One helix on this target shows a histidine to the outside, with hydrophobic valine and isoleucine beside it and an arginine one turn further on. Histidine is an unusual neighbor for a binder: its ring can pack like an aromatic, form hydrogen bonds, and carry a positive charge in some surroundings. The target is TBC1 domain family member 25 from Passeriformes, the perching birds, and the chain modelled may be only one domain of it. The binder is a nanobody, a single antibody domain that reaches its target mainly through three loops, CDR1, CDR2 and CDR3. No laboratory measurements stand behind what follows; the structures and the effects on binding are all computational predictions.

Target sequence: MAAAAGGGVSPGGGAALEEESEVVRVRVKKSEGQQPPEFRSFAVDPQITSLDVLQHILARAFDLQGKKSFSLSFAARDGQGQDTFVPLLSDSDLVTAFTWARPILRLRLDVRNPPESE

Starting binder sequence: QVQLVESGGGLVQAGGSLRLSCAASGRTSSIDNMGWFRQAQGKEREFVATILIFIGRTYYTNSVKGRFTISRDDATNTVYLQMNSLKPEDTAIYYCAANVNIFLWRPSKADAYDYWGQGTQVTVSS

Predicted starting complex, target first:
């Protein structure tokens, strides 16, 4: 049986969603300078969670909208079983990250700068 | 504290078109996505379409893809559902919904939406 094509981003036409979808559980560690790390957990539908959507969710969750920039990476295990953090820079990186979400997608959010302006 | 008001429903012949509107008011800056659901008599409310407010991406249930288009006017906080090539199976009460809850991101499921309009009837005659 041919694999069902999942939804994707289509300019102007939108994507069709499959009626059944699995949520991916996400745990995020936020690091900002010398402050204690903060953690948030949530669930996302991978069919509709592109990188820009994820960035929006995280900016709201950690109150970073419009004031701070941050970078994202996800935990993947290398061939020796150690965690390594892979940057999330594109939607294809995020698709890869969802593949490694076993049982939870672990993200690191690093706040890169102090507020740059008002 | 978001209020949603639908309009544009009515009676139309099969093959015809209607455009639904959903005007949002109140604390609309917290809305992450707005969508349309429908409920036919004797059935459960089902997902139709959603638009992500901050980036404009759109998603549809399979039975309406290619016939329905969701869009947004940022200036008026209004979301539209253009329904073309209507079929009797599209007869339902159509509800607008808004999601402000980022901790459960499932825009195709009714339980992810915090605010709902009263609904507007669409009837498609054969």
């Amino acid at each position: 049986m041919a694999a069902a094509a999942g939804g994707g981003v289509s300019p102007g036409g939108g994507a069709a969603l499959e009626e059944e979808s699995e949520v991916v559980r996400v745990r995020v560690k936020k690091s900002e300078g010398q402050q204690p790390p903060e953690f948030r957990s949530f669930a996302v539908d991978p069919q509709i969670t592109s990188l820009d959507v994820l960035q929006h969710i995280l900016a709201r969750a950690f109150d970073l909208q419009g004031k701070k920039s941050f970078s994202l990476s996800f935990a993947a295990r290398d061939g020796q079983g150690q965690d390594t953090f892979v940057p999330l820079l594109s939607d294809s990186d995020l698709v890869t990250a969802f593949t490694w979400a076993r049982p939870i997608l672990r993200l690191r959010l690093d706040v890169r700068n102090p507020p740059e302006s008002e | 504290q978001v209020q949603l008001v639908e309009s544009g429903g009515g009676l139309v012949q099969a093959g015809g078109s209607l455009r639904l509107s959903c005007a949002a008011s109140g604390r609309t800056s917290s809305i992450d996505n707005m969508g349309w659901f429908r409920q036919a008599q004797g059935k459960e409310r089902e997902f139709v379409a959603t638009i992500l407010i901050f980036i404009g991406r759109t998603y549809y249930t399979n039975s309406v893809k290619g016939r329905f288009t969701i869009s947004r006017d940022d200036a008026t906080n209004t979301v539209y559902l253009q329904m073309n090539s209507l079929k009797p199976e599209d007869t339902a009460i159509y509800y607008c919904a808004a999601n402000v809850n980022i901790f459960l991101w499932r825009p195709s499921k009714a339980d992810a939406y915090d605010y709902w309009g009263q609904g507007t009837q669409v009837t498609v005659s054969s």

Residues are numbered sequentially along each chain, not by an antibody scheme. The histidine is the target's H56, on a helix with D52, V53, I57 and R60. Beside the helix lie a strand (F42, A43, V44) and loops that carry the acidic residues E20 and D45. In the starting model, the binder's D32 (CDR1) hydrogen-bonds to H56 and forms a salt bridge with R60. R57 (CDR2) forms a salt bridge with D52, and W105 (CDR3) packs against V44, I48, V53 and I57. This design is the first parent, the design against which each variant is compared.

The first variant has the substitution L to I at position 52, in CDR2. Predicted binding is about the same, and the parent stays as it is. L52 makes only marginal contact with the target's V53, while I52 packs against it more fully. Leucine and isoleucine are isomers with equally hydrophobic side chains, which probably explains why so little changes.

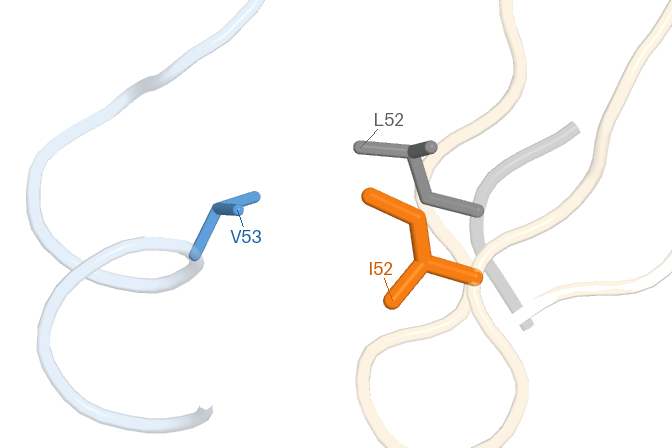
L52I in close-up, with the old side chain in gray, the new one in orange and the target's V53 in blue. Here and below, any dashes link polar atoms that lie close in one sampled model; the description keeps to bonds found in a majority of the models.

The next variant pairs D to N at position 32, in CDR1, with T to R at position 58, in CDR2. The modelled interaction gets weaker, so neither substitution is kept. D32 contacts both H56 and R60; N32 keeps only a hydrogen bond to R60. At position 58, the backbone hydrogen bond between T58 and the target's A15 disappears, and R58 finds no steady contact. A neutral asparagine gives up the salt bridge without adding bulk in its place, which may contribute, but the pair cannot show which substitution matters more.

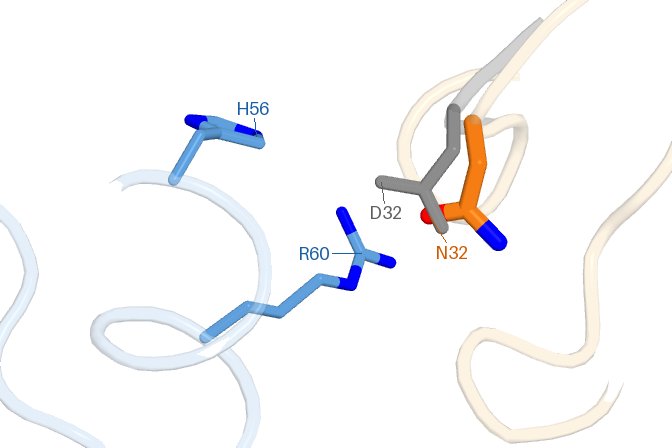
Close-up of D32N beside the target's H56 and R60.

Position 32 changes again in the following variant, this time from D to F. Predicted binding is stronger, and F32 becomes part of the parent. The hydrogen bond to H56 and the salt bridge with R60 are gone; instead, the phenylalanine packs against H56, I57 and R60. The binder also shifts on the target, and L52 now packs on V53 while the side chain of Y59 hydrogen-bonds to the backbone of I48. A likely reason is that a large aromatic side chain covers this mixed surface better than a small charged one.

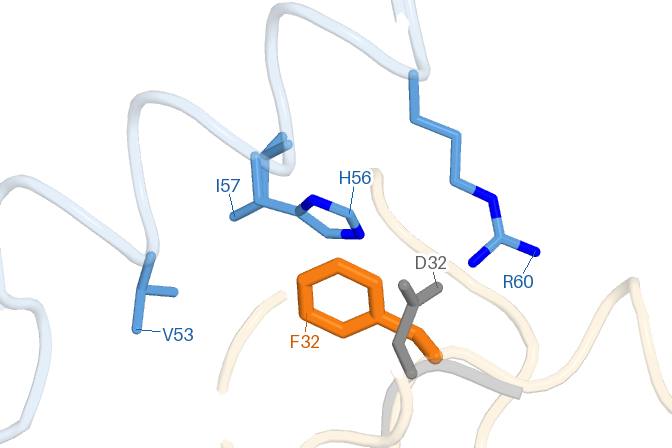
Close-up of D32F with the target's V53, H56, I57 and R60.

In CDR2, the next variant makes the substitution Y to K at position 59. The modelled interaction becomes weaker, and the parent keeps its tyrosine. Y59 had been hydrogen-bonded to the backbone of I48. K59 gains a salt bridge with D45 and a hydrogen bond to Q47, yet the binder shifts, R57 loses its salt bridge with D52, and the backbone hydrogen bonds from S30 and I31 to R60 are lost. The new charge pair seems not to make up for losing the aromatic ring and these neighboring contacts.

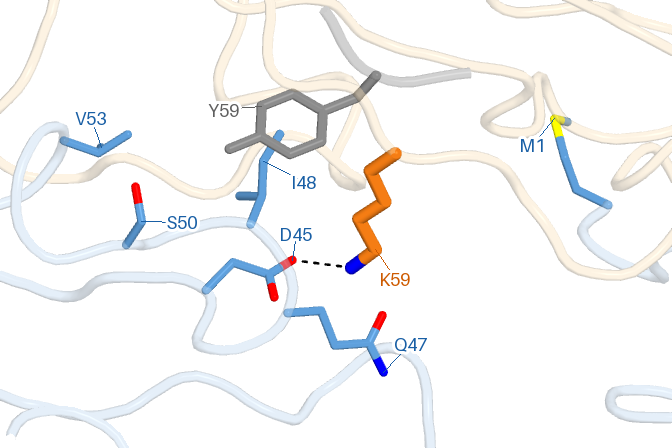
Close-up of Y59K, with target residues including D45, Q47 and I48.

Next comes F to E at position 54, also in CDR2. This variant has stronger predicted binding and becomes the new parent. F54 packs on H56; E54 still does so and adds hydrogen bonds to H56 and Q65. The gain comes even though the backbone hydrogen bonds from S30 and I31 to R60 are lost. An acidic side chain plausibly suits this spot because both of its target neighbors are polar.

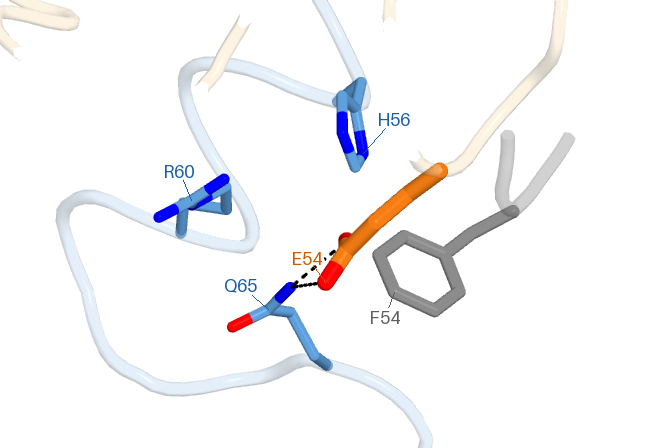
F54E in close-up, beside the target's H56, R60 and Q65.

At position 58, T to N gives a variant whose predicted binding is about equal to the parent's, so T58 remains. In the current pose, neither the threonine nor the asparagine has a steady contact with the target. Exchanging one small polar side chain for another would be expected to matter little there.

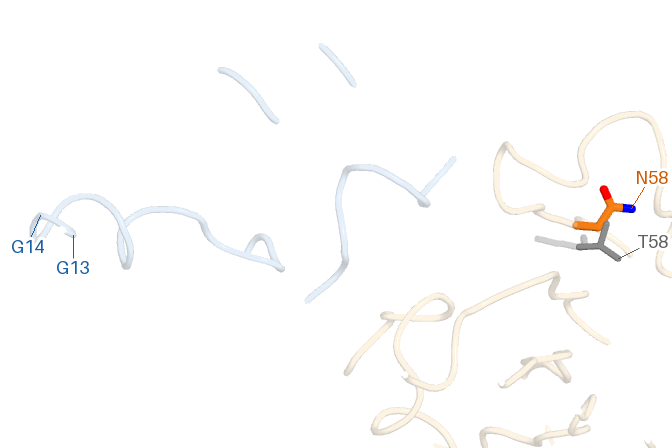
Close-up of T58N near the target's G13 and G14.

Another variant returns to position 52, with L to H. Predicted binding is weaker, and L52 is retained. The leucine packs on V53. H52 does too, and it also packs on and hydrogen-bonds to H56, but the binder shifts and E54 loses its hydrogen bond to Q65. On contacts alone the result is not obvious; one possibility is that a polar ring is a poorer match for V53 than a purely hydrophobic side chain.

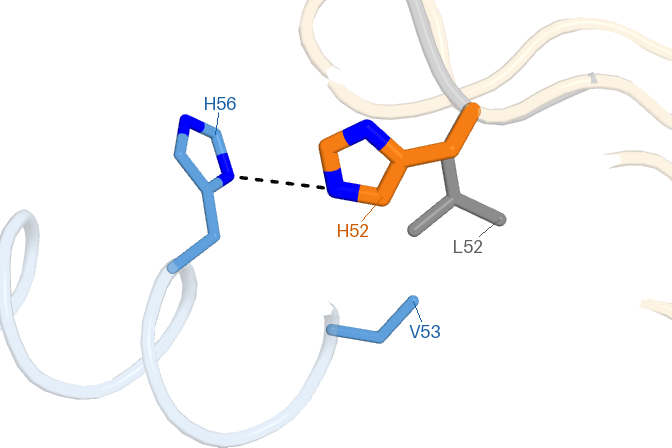
Close-up of L52H with the target's V53 and H56, the old binder laid onto the new pose.

Two CDR3 substitutions come together in the next variant: N to Q at position 99 and W to F at position 105. The modelled interaction gets stronger, and both are carried into the parent. Position 99 has no steady target contact before or after. W105 packs among V44, T49, V53 and I57, and its side chain hydrogen-bonds to T49 and to the backbone of I48. F105 loses those two hydrogen bonds but keeps the packing, includes I48 in it, and preserves the backbone hydrogen bonds with A43 and D45. The smaller, fully hydrophobic ring may suit this pocket better, though a contribution from Q99 cannot be excluded.

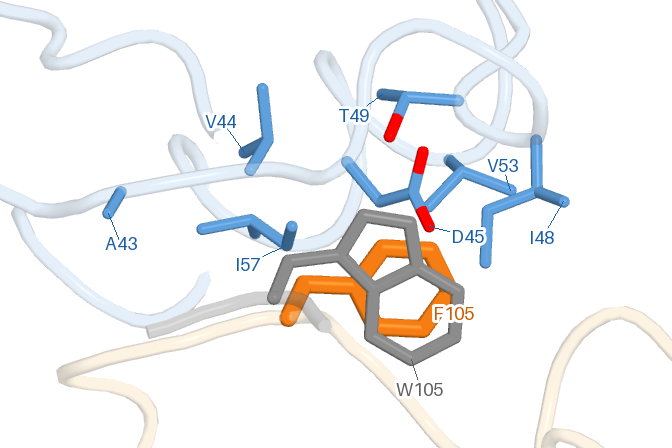
Close-up of W105F among target residues including V44, I48, V53 and I57.

The following variant combines Y to L at position 59 with R to S at position 106, in CDR3. Its predicted binding is weaker, and the parent is unchanged. L59 still packs on I48 but cannot make the tyrosine's hydrogen bond to that residue's backbone. R106 has far more to lose: salt bridges with E20 and D45, a hydrogen bond to the backbone of S21, and packing on V23 and D45. S106 only grazes V23 and D45. A short, neutral serine cannot replace those charge contacts, which probably counts against the variant, but the share due to L59 is unknown.

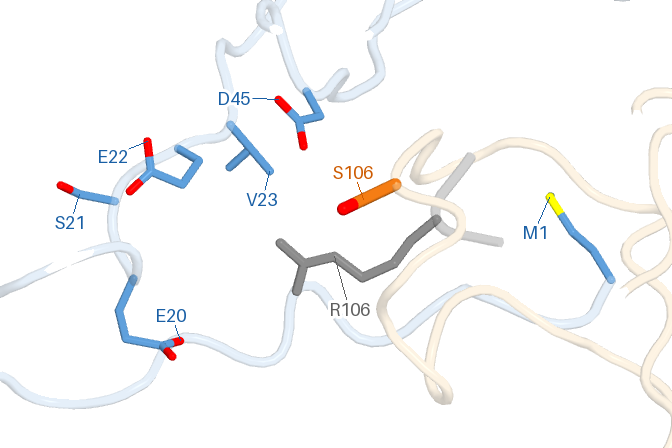
Close-up of R106S, with the target's E20, S21, V23 and D45 among the residues drawn.

A substitution of F to R at position 103, in CDR3, leaves predicted binding about the same, and F103 stays. The residue's contact with the target is a pair of backbone groups hydrogen-bonding with A43, and R103 keeps it. Because the side chain itself makes no steady contact, its identity may matter little, even though the binder shifts and R57 loses some packing on D52.

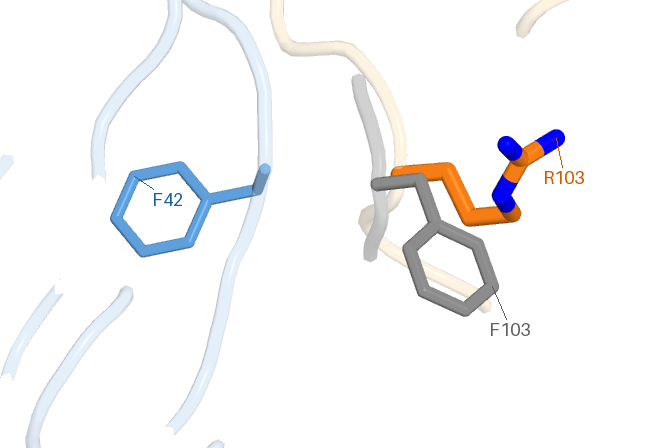
F103R in close-up, near the target's F42.

CDR2 then takes two substitutions at once, L to F at position 52 and Y to R at position 59. The modelled interaction is much weaker, and neither is kept. F52 still packs on V53, and R59 still packs on I48, but without the tyrosine's hydrogen bond to the I48 backbone. Elsewhere, R57 no longer packs on D52, and R106 loses its salt bridge with D45. Losing the ring at position 59 may be part of the cost, as may the extra bulk at 52; the pair does not separate them.

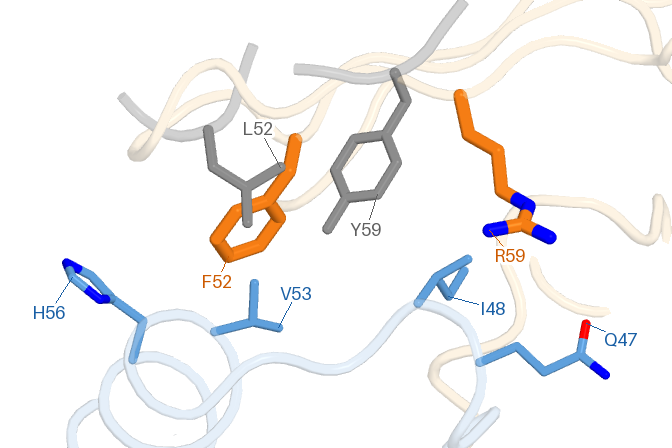
Close-up of L52F and Y59R, with the target's Q47, I48, V53 and H56.

The next variant joins I to N at position 55, in CDR2, with R to E at position 106. Predicted binding is much weaker, so both original residues stay. I55 packs on D52, V53 and H56; N55 hydrogen-bonds to D52 and packs only on H56. E106 keeps a hydrogen bond to S21 and packing on V23, but both of the arginine's salt bridges vanish and a negative charge now sits near D45. Repulsion between like charges is a reasonable explanation, although the loss of hydrophobic contact at 55 may add to it.

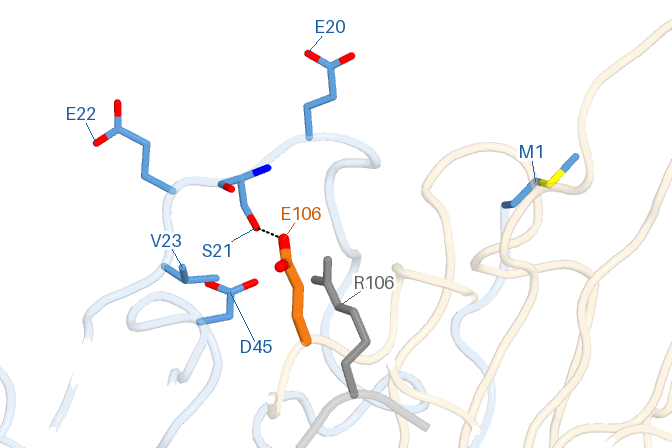
Close-up of R106E beside the target's E20, S21, V23 and D45, among others.

Position 106 is now changed by itself, from R to T. The variant's predicted binding is weaker than the parent's, and R106 remains. T106 makes only slight contact with V23 and D45, with no salt bridge to E20 or D45 and no hydrogen bond to the S21 backbone. New contacts between T58 and the target's G14 and A15 do not make up the difference. The likely cause is the missing positive charge beside two acidic residues.

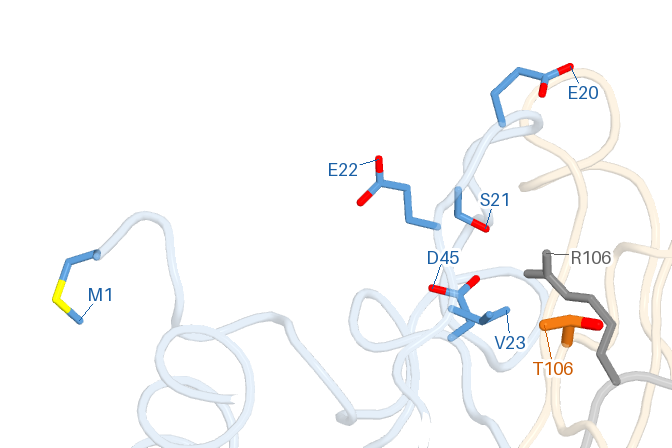
R106T in close-up, with target residues including E20, S21, V23 and D45.

Y to F at position 59 removes only a hydroxyl group. Predicted binding stays about level, and the parent keeps Y59. F59 loses the hydrogen bond to the I48 backbone but still packs on I48. R57's packing on D52 and V100's backbone hydrogen bond to R60 also drop out. Since the ring survives and the prediction hardly moves, the ring probably matters more here than the hydroxyl.

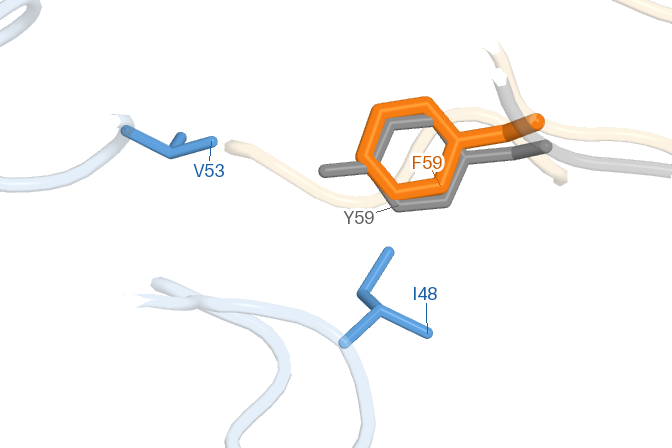
Close-up of Y59F with the target's I48 and V53.

At position 57, in CDR2, the substitution is R to Y. The modelled interaction gets weaker, and the arginine is retained. R57 forms a salt bridge with D52, packs on it, and hydrogen-bonds to S50. Y57 instead packs on I48 and V53 and hydrogen-bonds to the I48 backbone. Tyrosine makes real contacts but has no positive charge to pair with D52, a plausible reason for the loss.

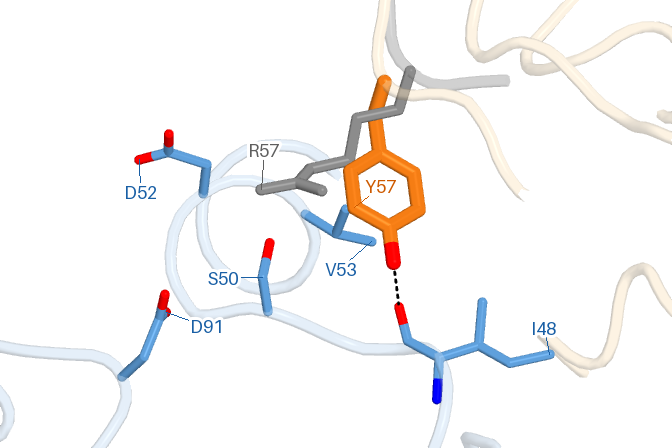
Close-up of R57Y, with the target's I48, S50, D52 and V53 among those drawn.

I to L at position 102, in CDR3, produces a variant with about the same predicted binding, and I102 stays in the parent. The isoleucine packs on I57 and R60, the leucine on I57 alone. As at position 52, two hydrophobic side chains of equal size appear nearly interchangeable.

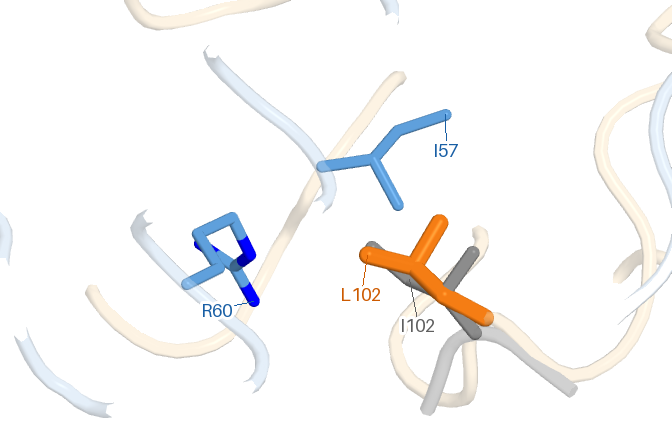
I102L in close-up, beside the target's I57 and R60.

Another variant replaces R with V at position 106. Predicted binding is weaker, and the parent does not change. V106 packs on D45, but the salt bridges with E20 and D45, the hydrogen bond to the S21 backbone and the packing on V23 are all lost. A hydrophobic side chain cannot answer the acidic charges, which fits the weaker prediction.

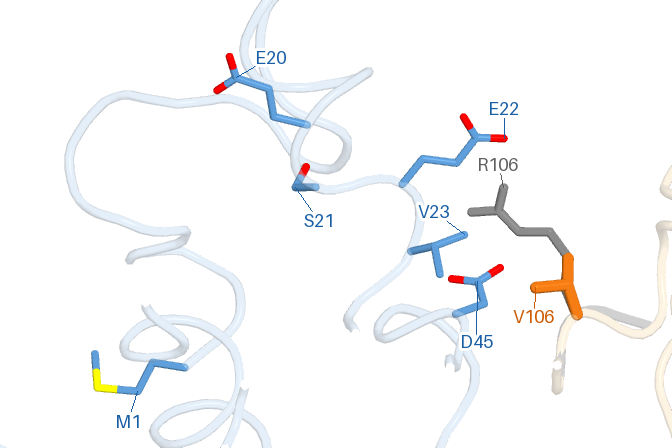
Close-up of R106V with target residues including E20, S21, V23 and D45.

Next door, at position 107, the substitution is P to R. The modelled interaction becomes much weaker, and P107 is kept. Both residues pack on I48, so the direct contact does not explain the result. What changes is nearby: the binder shifts, and R106 loses its packing and salt bridge with D45. Exchanging a compact, rigid proline for a long, flexible arginine may disturb this part of the loop.

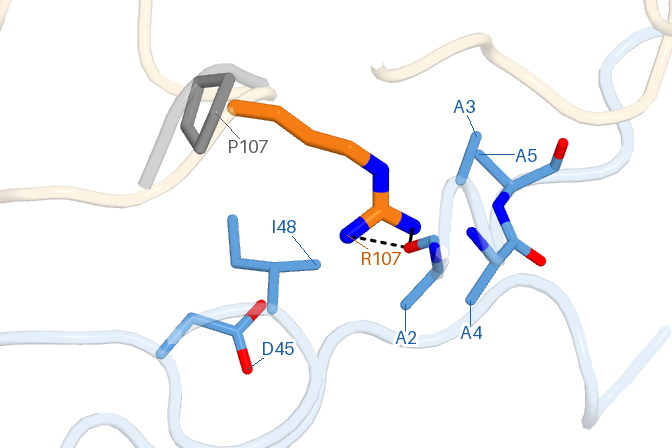
Close-up of P107R, the old binder laid onto the new pose, with target residues including D45 and I48.

The best design overall is therefore the parent carrying D32F, F54E, N99Q and W105F, and its predicted binding is much stronger than that of the starting design.

Final binder sequence: QVQLVESGGGLVQAGGSLRLSCAASGRTSSIFNMGWFRQAQGKEREFVATILIEIGRTYYTNSVKGRFTISRDDATNTVYLQMNSLKPEDTAIYYCAAQVNIFLFRPSKADAYDYWGQGTQVTVSS

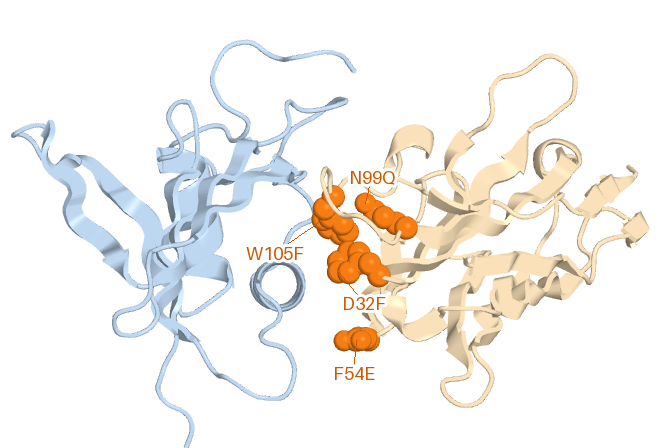
The whole final complex, with the target in pale blue, the binder in pale orange, and the side chains that differ from the start as orange spheres.

Taken together, the predictions favor a binder that matches each part of this surface with its own chemistry. Over the helix, they favor an aromatic side chain at position 32, against H56, I57 and R60, and an acidic one at 54, within reach of H56 and Q65. In the hydrophobic groove lined by V44, I48, V53 and I57, phenylalanine at 105 does well, though its benefit was never separated from that of Q99. Leucine or isoleucine serves equally at 52 and 102, while histidine at 52 is disfavored.

Against the target's acidic residues, the predictions favor arginine: at 57 to pair with D52, and at 106 to pair with E20 and D45. Threonine or valine at 106 weakens the modelled interaction, and the variants with serine or glutamate there also do worse, though each carries a second substitution. Position 59 appears to need an aromatic ring, with or without the hydroxyl; lysine is disfavored even with its new salt bridge, and leucine and arginine appear only in weaker pairs. Proline is strongly favored over arginine at 107.

Positions 58 and 103 look more tolerant, since asparagine at 58 and arginine at 103 change little. The main things to avoid are removing or reversing the positive charge at 106, giving up the ring at 59, and judging a substitution only by the new contacts it makes, because several variants gain contacts and are still predicted to bind more weakly.